Designing a minibinder against amidotransferase subunit B

The target is subunit B of the aspartyl/glutamyl-tRNA(Asn/Gln) amidotransferase from an unclassified member of the Mycoplasmatales, possibly just one domain of it. Its site combines aromatic-rich helices with neighboring loops. The binder has 77 residues and three helices. All structures and outcomes here are computed predictions, not measurements.

Target sequence: MIKKENNLLFSAQEYENWATFFLNYLNPYFSDENFSLFQKRWKSYWKLFQLWKEKKLETDEIKNTVEQLITTKKSLAYLIKKYQKKEITDNSLIFSELEKLWDADLVKKYSLKPQKIQNFLLGQIKKQFPDLDMRKINEIISEFINKQQKS

Starting binder: MSEEEREKLRQEIKDEFDRLYEKFGKDPNLTKEQTAEAVANLYEKFKKNYDDEDDIEDVLVIVLFFSGLLFKKLFRR

Co-folded model of the target and the binder:
Amino acid sequence: MIKKENNLLFSAQEYENWATFFLNYLNPYFSDENFSLFQKRWKSYWKLFQLWKEKKLETDEIKNTVEQLITTKKSLAYLIKKYQKKEITDNSLIFSELEKLWDADLVKKYSLKPQKIQNFLLGQIKKQFPDLDMRKINEIISEFINKQQKS
Amino acid sequence: MSEEEREKLRQEIKDEFDRLYEKFGKDPNLTKEQTAEAVANLYEKFKKNYDDEDDIEDVLVIVLFFSGLLFKKLFRR
């Protein structure tokens, strides 16, 4: 996550990668007038950038996903599942959805009733990933929470 | 922060990026590493004005998007 980097935001290569992604996929839709729309969903665009950089998505999948991120309120996880033909097995999409849910109120509720919040998160993730095994989703949720508590 | 404050912040950061572009666009020996350092310094300049995590995140996100535009303008031409 960018917030955990040292005094430098990124290496020059990371800026180049971001500029390339931005030019190819975001810039056709971007303007000063709609900056707030991109800012509001920045975590989704940043995660999509990471998936593109890791070569986990094809060009048309990215283009379709960006168009829908701009015109709808659908989650990145839903859009990736819709447009990707088969091959995403990356826990990072599930982490992205968990990051959206994991706010200060949920942190407090988790400290009081951990099992109840785990089941809530499982239900939310299952809605987005109905074909995933519930045991695997629980493992990913536990990994996510452990990472949040260490940092 | 309010939407009005956020829009003012965006304009202030945009002005700083415009100054960077004017300065760096004249430099025939500019490196990408120098540009990355300038962006990091710009981020720190604005970050220092805020204590709240959500406000600092707003600074980060604005800098992130303008940095993409800056690198495009400097190194794709």
């Amino acid at each position: 996550m960018i917030k955990k980097e040292n005094n430098l935001l990124f290496s020059a290569q990371e800026y180049e990668n971001w500029a390339t992604f931005f030019l190819n996929y975001l810039n056709p839709y971007f303007s000063d007038e709609n900056f707030s729309l991109f800012q509001k969903r920045w975590k989704s665009y940043w995660k999509l950038f990471q998936l593109w950089k890791e070569k986990k998505l094809e060009t048309d999948e990215i283009k379709n996903t960006v168009e829908q991120l701009i015109t709808t309120k659908k989650s990145l996880a839903y859009l990736i599942k819709k447009y990707q033909k088969k091959e995403i097995t990356d826990n990072s999409l599930i982490f992205s959805e968990l990051e959206k849910l994991w706010d200060a109120d949920l942190v407090k509720k988790y400290s009081l009733k951990p099992q109840k919040i785990q089941n809530f998160l499982l239900g939310q993730i299952k809605k987005q990933f109905p074909d995933l095994d519930m045991r695997k989703i629980n493992e990913i949720i536990s990994e996510f929470i452990n990472k949040q508590q260490k940092s | 922060m309010s939407e009005e404050e956020r829009e003012k912040l965006r304009q202030e950061i945009k002005d700083e990026f415009d100054r960077l572009y004017e300065k760096f666009g004249k430099d025939p020996n500019l490196t990408k590493e120098q540009t990355a350092e300038a962006v990091a310094n710009l981020y720190e300049k604005f970050k220092k004005n805020y204590d709240d995590e959500d406000d600092i995140e707003d600074v980060l996100v604005i800098v992130l998007f303008f940095s993409g535009l800056l690198f495009k303008k400097l190194f794709r031409r």

Every swap is made in the binder, on the best design so far, called the parent.

The first variant has aspartate in place of Glu57, which hydrogen-bonds to target Trp42, and isoleucine in place of Phe65, which nestles among target Trp18, Phe22, Phe30, Phe35 and Phe38. Predicted affinity goes down. Asp57 has no steady partner, and Ile65 keeps only Phe30 and Phe35. Both probably reach too little of the target, and the parent stays.

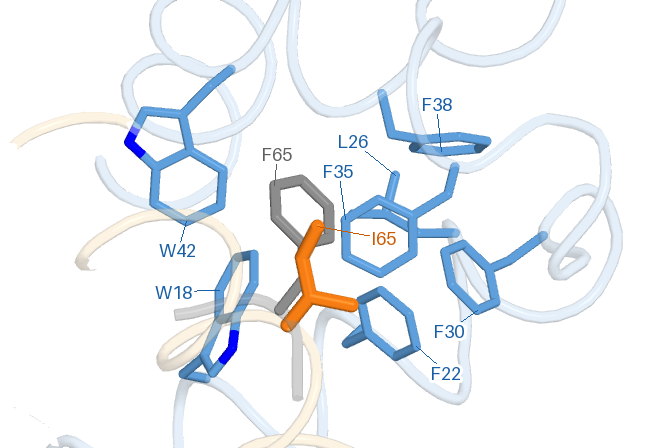
Isoleucine in place of Phe65 near target Phe30 and Phe35, with the old side chain gray, the new one orange and target residues blue. The close-ups each come from a single predicted structure, whose polar contacts are dashed; a bond that most other predictions lack is treated as absent in the text.

Next come tyrosine in place of Val63, which grazes target Leu9, and alanine in place of Ser67, which rests against target Tyr15. Affinity is estimated to be lower than the parent's. Ala67 still meets Tyr15, Tyr63 finds no lasting contact, and binder Asp58 loses its hydrogen bond to target Gln39. Neither swap can be singled out.

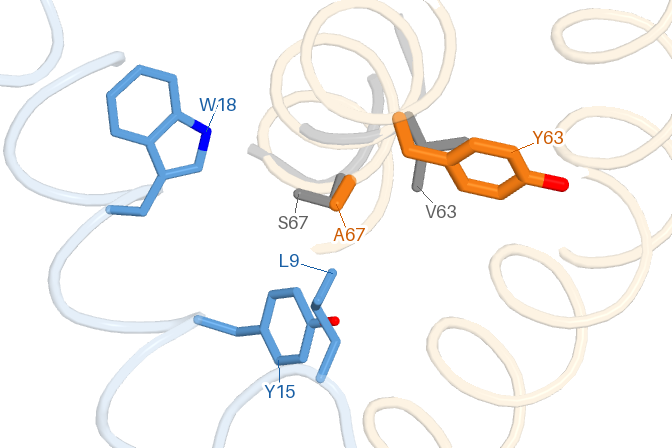
Alanine in place of Ser67 and tyrosine in place of Val63, with target Leu9, Tyr15 and Trp18.

Threonine in place of Val39 alters another neighbor of target Tyr15. Benchmarked against the parent, it ranks about equally for predicted binding and is not kept. Threonine has nearly valine's shape, which may be why the contact survives.

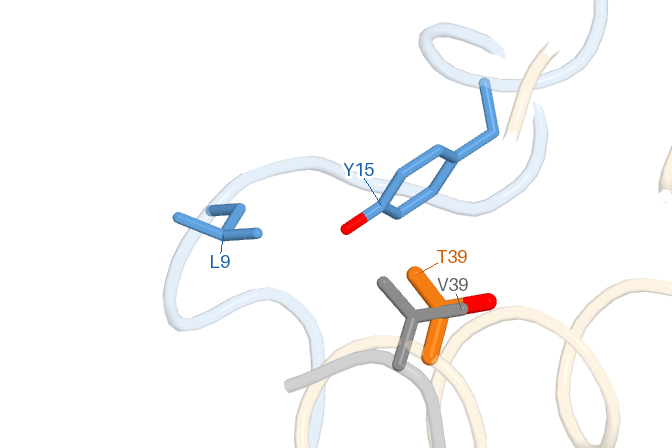
Threonine in place of Val39, with target Leu9 and Tyr15.

Isoleucine in place of Phe65, in the aromatic cluster, now comes with glutamate in place of Arg10, which touches target Phe35 and hydrogen-bonds to Gln39. The pair is expected to weaken the complex. The binder shifts, Glu10 keeps only the hydrogen bond, and Ile65 meets target Phe35, Phe38 and Gln39. Both Ile65 variants lose ground, suggesting that the cluster prefers a broad ring, though neither isolates that swap.

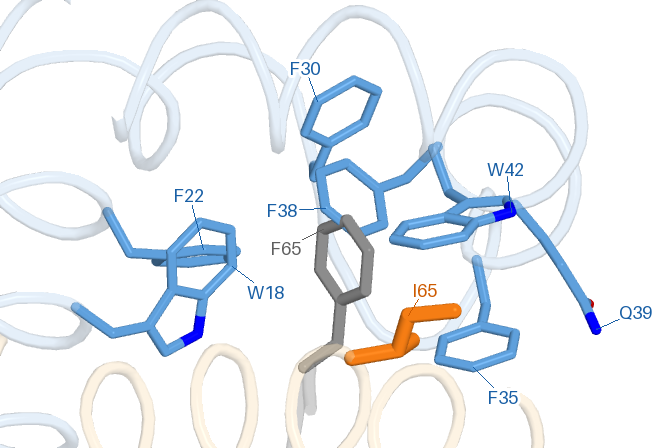
Isoleucine in place of Phe65, with target Trp18, Phe22, Phe35, Phe38 and Gln39.

Arginine in place of Lys14 changes a residue that only brushes target Asp32. Predicted affinity stays about the same, and the parent is retained. Arg14 forms a salt bridge with Asp32, but exposed charge pairs often gain little over their interactions with water.

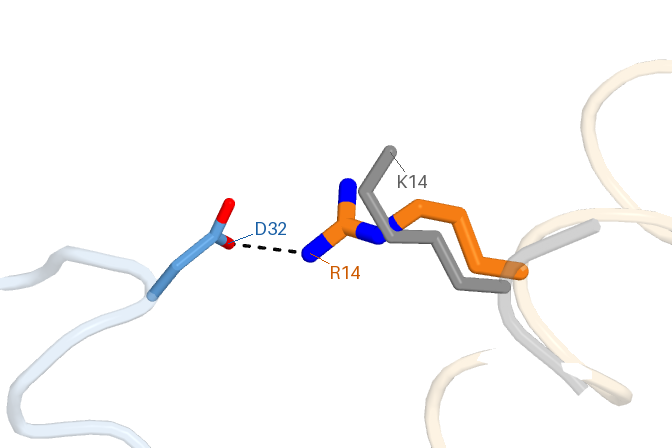
Arginine in place of Lys14, with target Asp32.

Glycine in place of Val61 removes a side chain lying against target Gln39 and Trp42. Affinity is estimated to be higher, and this variant becomes the parent. Gly61 only skims target Phe38 and Trp42, but the binder shifts: its Glu57 gains a salt bridge to target Lys43 and its Ala40 reaches Tyr15, while its Lys32 loses a salt bridge to Glu16. Glycine usually costs helix stability, so the likely benefit is room to settle against the target.

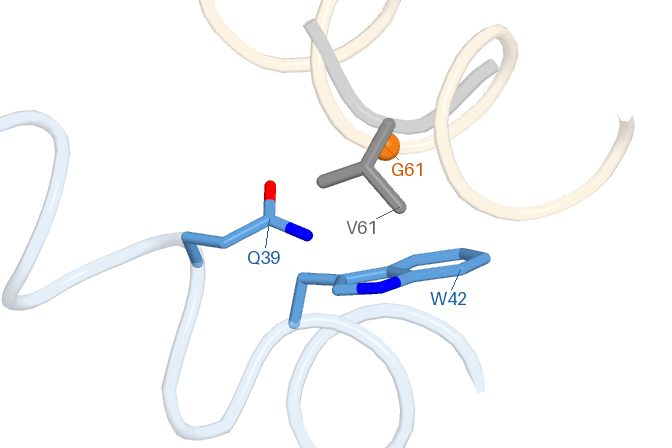
Glycine in place of Val61, with target Gln39 and Trp42.

Phenylalanine in place of Gly61 puts a ring into that lightly touching position. Against the parent, it ranks far lower for predicted binding. Phe61 contacts target Gln39 and Trp42, the binder moves, and its Leu69 leaves target Ser31 and Asp32. The ring probably acts as a wedge.

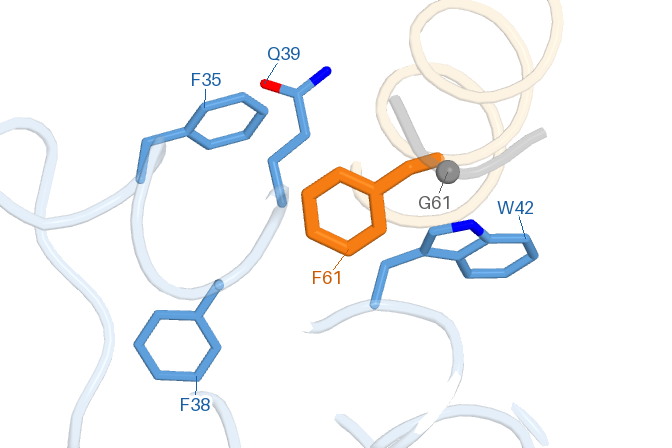
Phenylalanine in place of Gly61, with target Phe35, Phe38, Gln39 and Trp42.

Another variant has valine in place of Gly61, near target Trp42, and isoleucine in place of Val63, which now touches target Tyr15. These swaps are expected to weaken the complex. Val61 regains its original contacts, Ile63 has no steady ones, and the pose shifts, breaking the salt bridge to target Lys43. This fits crowding at position 61, although Ile63 may contribute.

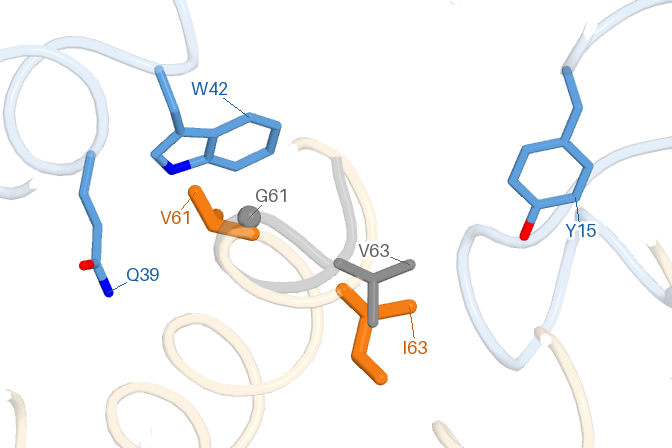
Valine in place of Gly61 and isoleucine in place of Val63, with target Tyr15, Gln39 and Trp42.

Now take glycine in place of Ala36, which meets target Ala12 and Glu16, with valine in place of Leu64, which sits among target Trp18, Trp42 and Trp46. Predicted affinity falls sharply. Gly36 only grazes target Tyr15, while Val64 keeps a backbone hydrogen bond to Trp18 but trades Trp42 for Phe38. Both swaps remove nonpolar surface and favor a helix less, so either could be responsible.

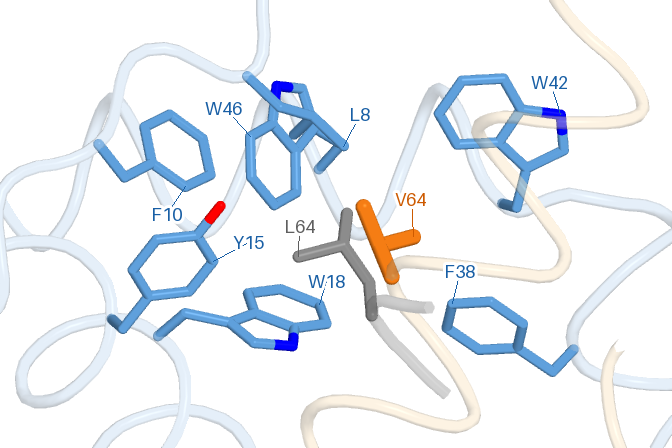
Valine in place of Leu64, with target Trp18, Phe38, Trp42 and Trp46.

On the second helix, lysine goes in place of Ala40, which touches target Tyr15, and tyrosine in place of Lys47, which hardly reaches target Asn7. Affinity is estimated to be higher, making this the new parent. Lys40 stretches along target Ser11, Ala12 and Tyr15, and Tyr47 lies against Lys4 and Leu9. Binder Tyr43 gains a hydrogen bond to the backbone of target Leu8, and binder Tyr50 a backbone hydrogen bond with target Lys4. Together the swaps seem to secure the target's N-terminal loop.

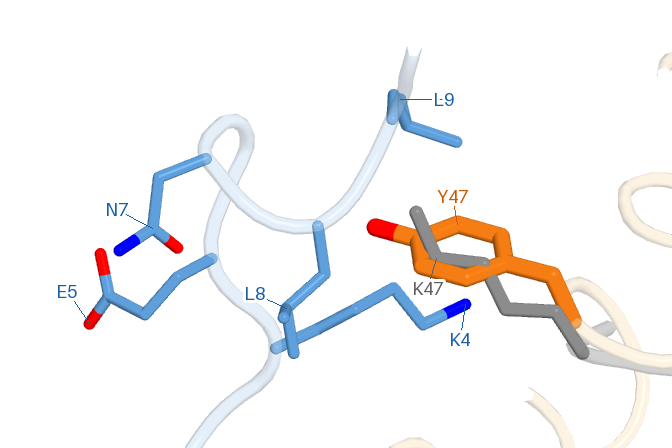
Tyrosine in place of Lys47, with target Lys4, Asn7, Leu8 and Leu9.

Isoleucine in place of Glu33 removes a negative charge close to target Glu16. It ranks level with the parent for predicted binding and is not adopted. Ile33 touches target Ala12, but apparently neither this contact nor the old repulsion matters much.

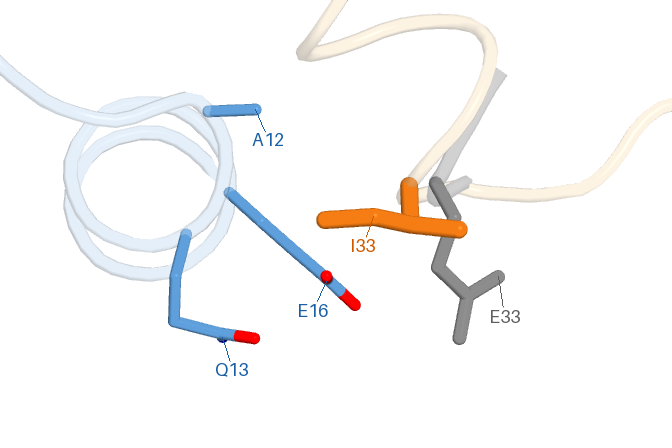
Isoleucine in place of Glu33, with target Ala12, Gln13 and Glu16.

Consider aspartate in place of Ala36, beside target Ala12 and Glu16, with histidine in place of Leu69, which contacts target Phe22, Ser31 and Asp32. The pair is expected to weaken the complex greatly. Asp36 meets target Tyr15 and brings a like charge near Glu16, while His69 touches only Phe30. Repulsion and lost nonpolar packing are both plausible causes.

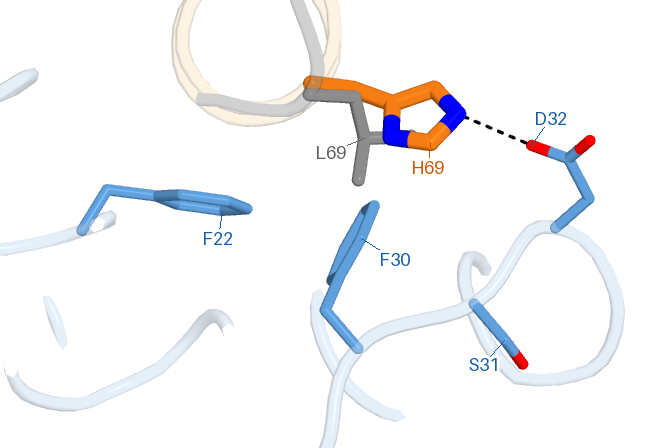
Histidine in place of Leu69, with target Phe22, Phe30, Ser31 and Asp32.

Arginine in place of Glu44 reverses the charge of a residue resting against target Leu9. Predicted affinity drops steeply. Arg44 makes no steady contact, and binder Ala36, Glu37 and Lys40 lose contacts with target Glu16, Ala12 and Ser11, respectively. The second helix appears to loosen, though the contacts do not show why.

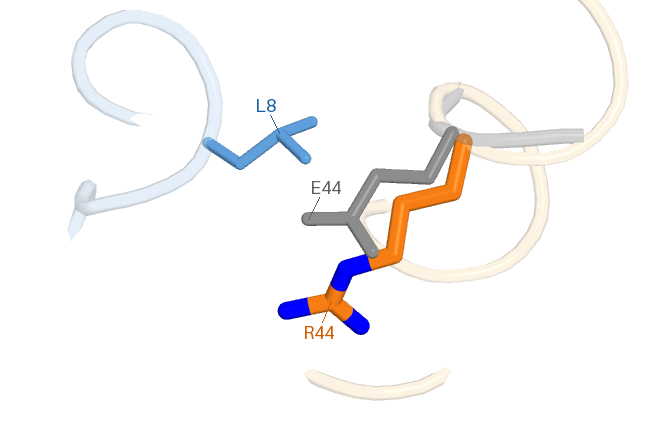
Arginine in place of Glu44 near target Leu8, with the parent overlaid on the variant's pose.

Glutamine in place of Tyr47 removes the ring lying against target Lys4 and Leu9. Affinity is estimated to be lower than the parent's. Gln47 scarcely reaches Leu9, and binder Tyr50 loses its backbone hydrogen bond with Lys4. This single swap shows that Tyr47 contributes, probably by giving the loop a broad surface to rest on.

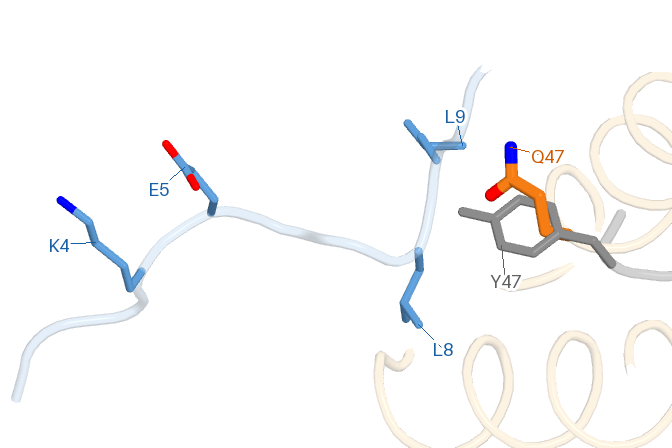
Glutamine in place of Tyr47, with target Lys4, Glu5, Leu8 and Leu9.

Serine in place of Asp54 changes a residue with no stable target contact. It ranks alongside the parent for predicted binding and is set aside. Ser54 has no partner either, which likely explains the indifference.

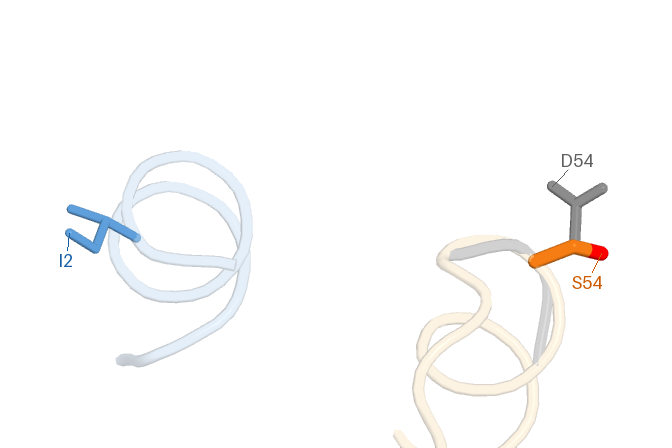
Serine in place of Asp54, with target Ile2.

Tryptophan in place of Glu33, near target Glu16, is paired with arginine in place of Glu53, which touches target Leu8. They are expected to leave the complex about as strong, so the parent stands. Trp33 meets target Ala12 and Gln13, and Arg53 still meets Leu8. Both positions seem tolerant.

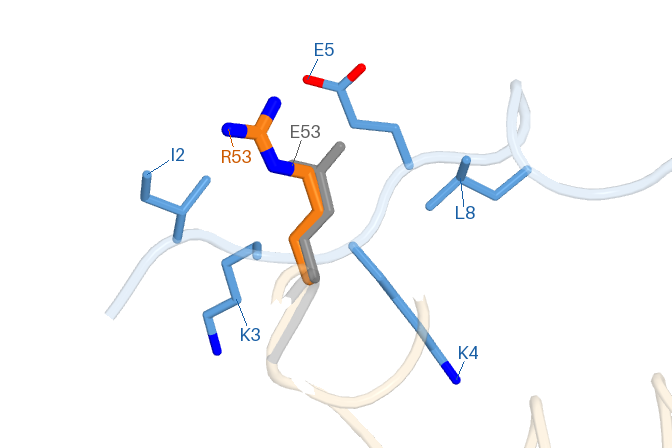
Arginine in place of Glu53, with target Ile2, Lys4 and Leu8.

Lysine in place of Arg10 changes a side chain lying against target Phe35. Predicted affinity holds roughly steady, and the swap is not kept. Lys10 preserves the contact, presumably through its similar hydrocarbon stem.

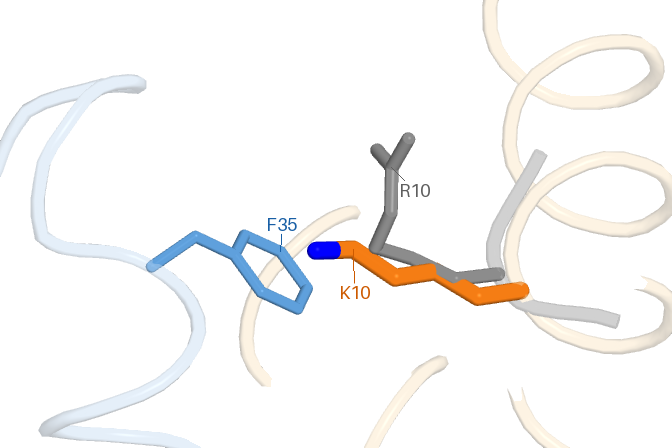
Lysine in place of Arg10, with target Phe35.

Isoleucine in place of Glu53 offers a nonpolar neighbor to target Leu8. Affinity is estimated to be close to that of the parent, which stays. Ile53 touches Leu8 just as glutamate and arginine do, so charge seems unimportant here.

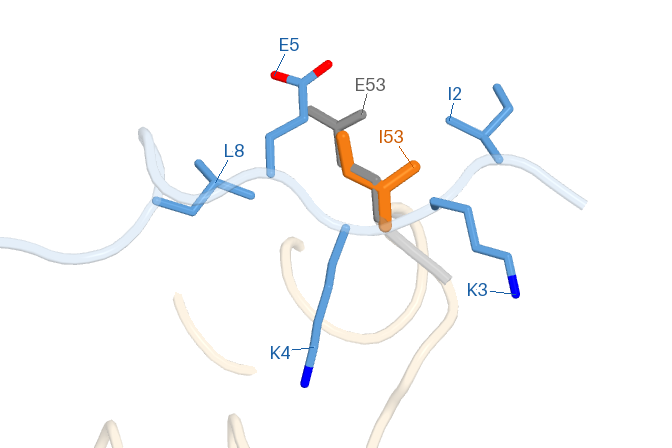
Isoleucine in place of Glu53, with target Ile2, Lys4 and Leu8.

Alanine in place of Gly61, near target Phe38 and Trp42, comes with lysine in place of Arg77, which brushes target Leu23 and Asn24. The variant ranks about equally for predicted binding and is not adopted. Ala61 touches Trp42, and Lys77 has no steady contact. A methyl group apparently fits where larger side chains crowd.

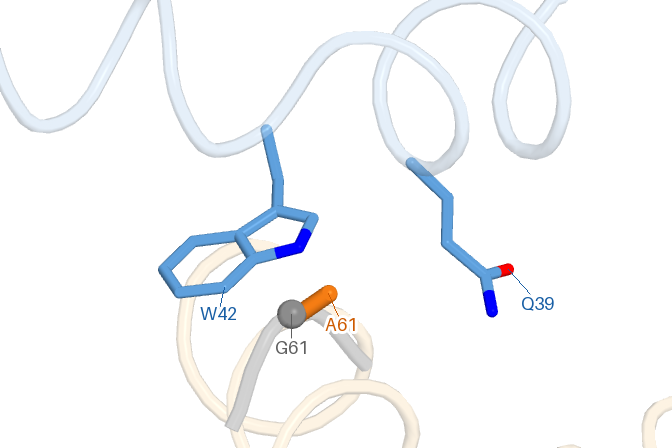
Alanine in place of Gly61, with target Gln39 and Trp42.

The best design carries glycine in place of Val61, lysine in place of Ala40 and tyrosine in place of Lys47. It is predicted to bind far better than the start, with a confidently modelled interface.

Final binder: MSEEEREKLRQEIKDEFDRLYEKFGKDPNLTKEQTAEAVKNLYEKFYKNYDDEDDIEDVLGIVLFFSGLLFKKLFRR

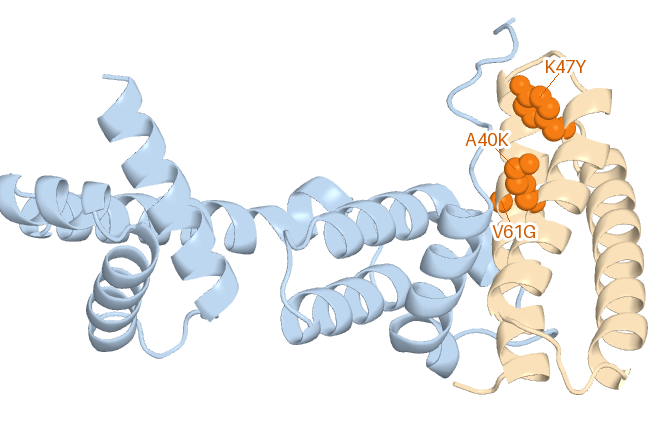
The final complex, with the target pale blue, the binder pale orange and side chains that differ from the start as orange spheres.

The predictions favor a third helix that presents large nonpolar side chains to the target's aromatic surface: Leu64 among the tryptophans, Phe65 among the phenylalanines and Leu69 beside Phe22, with Glu57 reaching Trp42 and Lys43. These preferences rest on paired swaps. Better isolated is the preference for a tiny residue at binder position 61, where glycine or alanine suits and valine or phenylalanine does not.

On the second helix, the predictions favor Tyr47 and Glu44 against the target's N-terminal loop, with Lys40 and Ala36 along the adjoining helix. They argue against arginine at binder position 44, glutamine at 47 and, less certainly, glycine or aspartate at 36 and larger residues at 63. Binder positions 14, 33, 53 and 54 tolerate the swaps tried, and an added salt bridge or nonpolar contact there brings no clear predicted gain.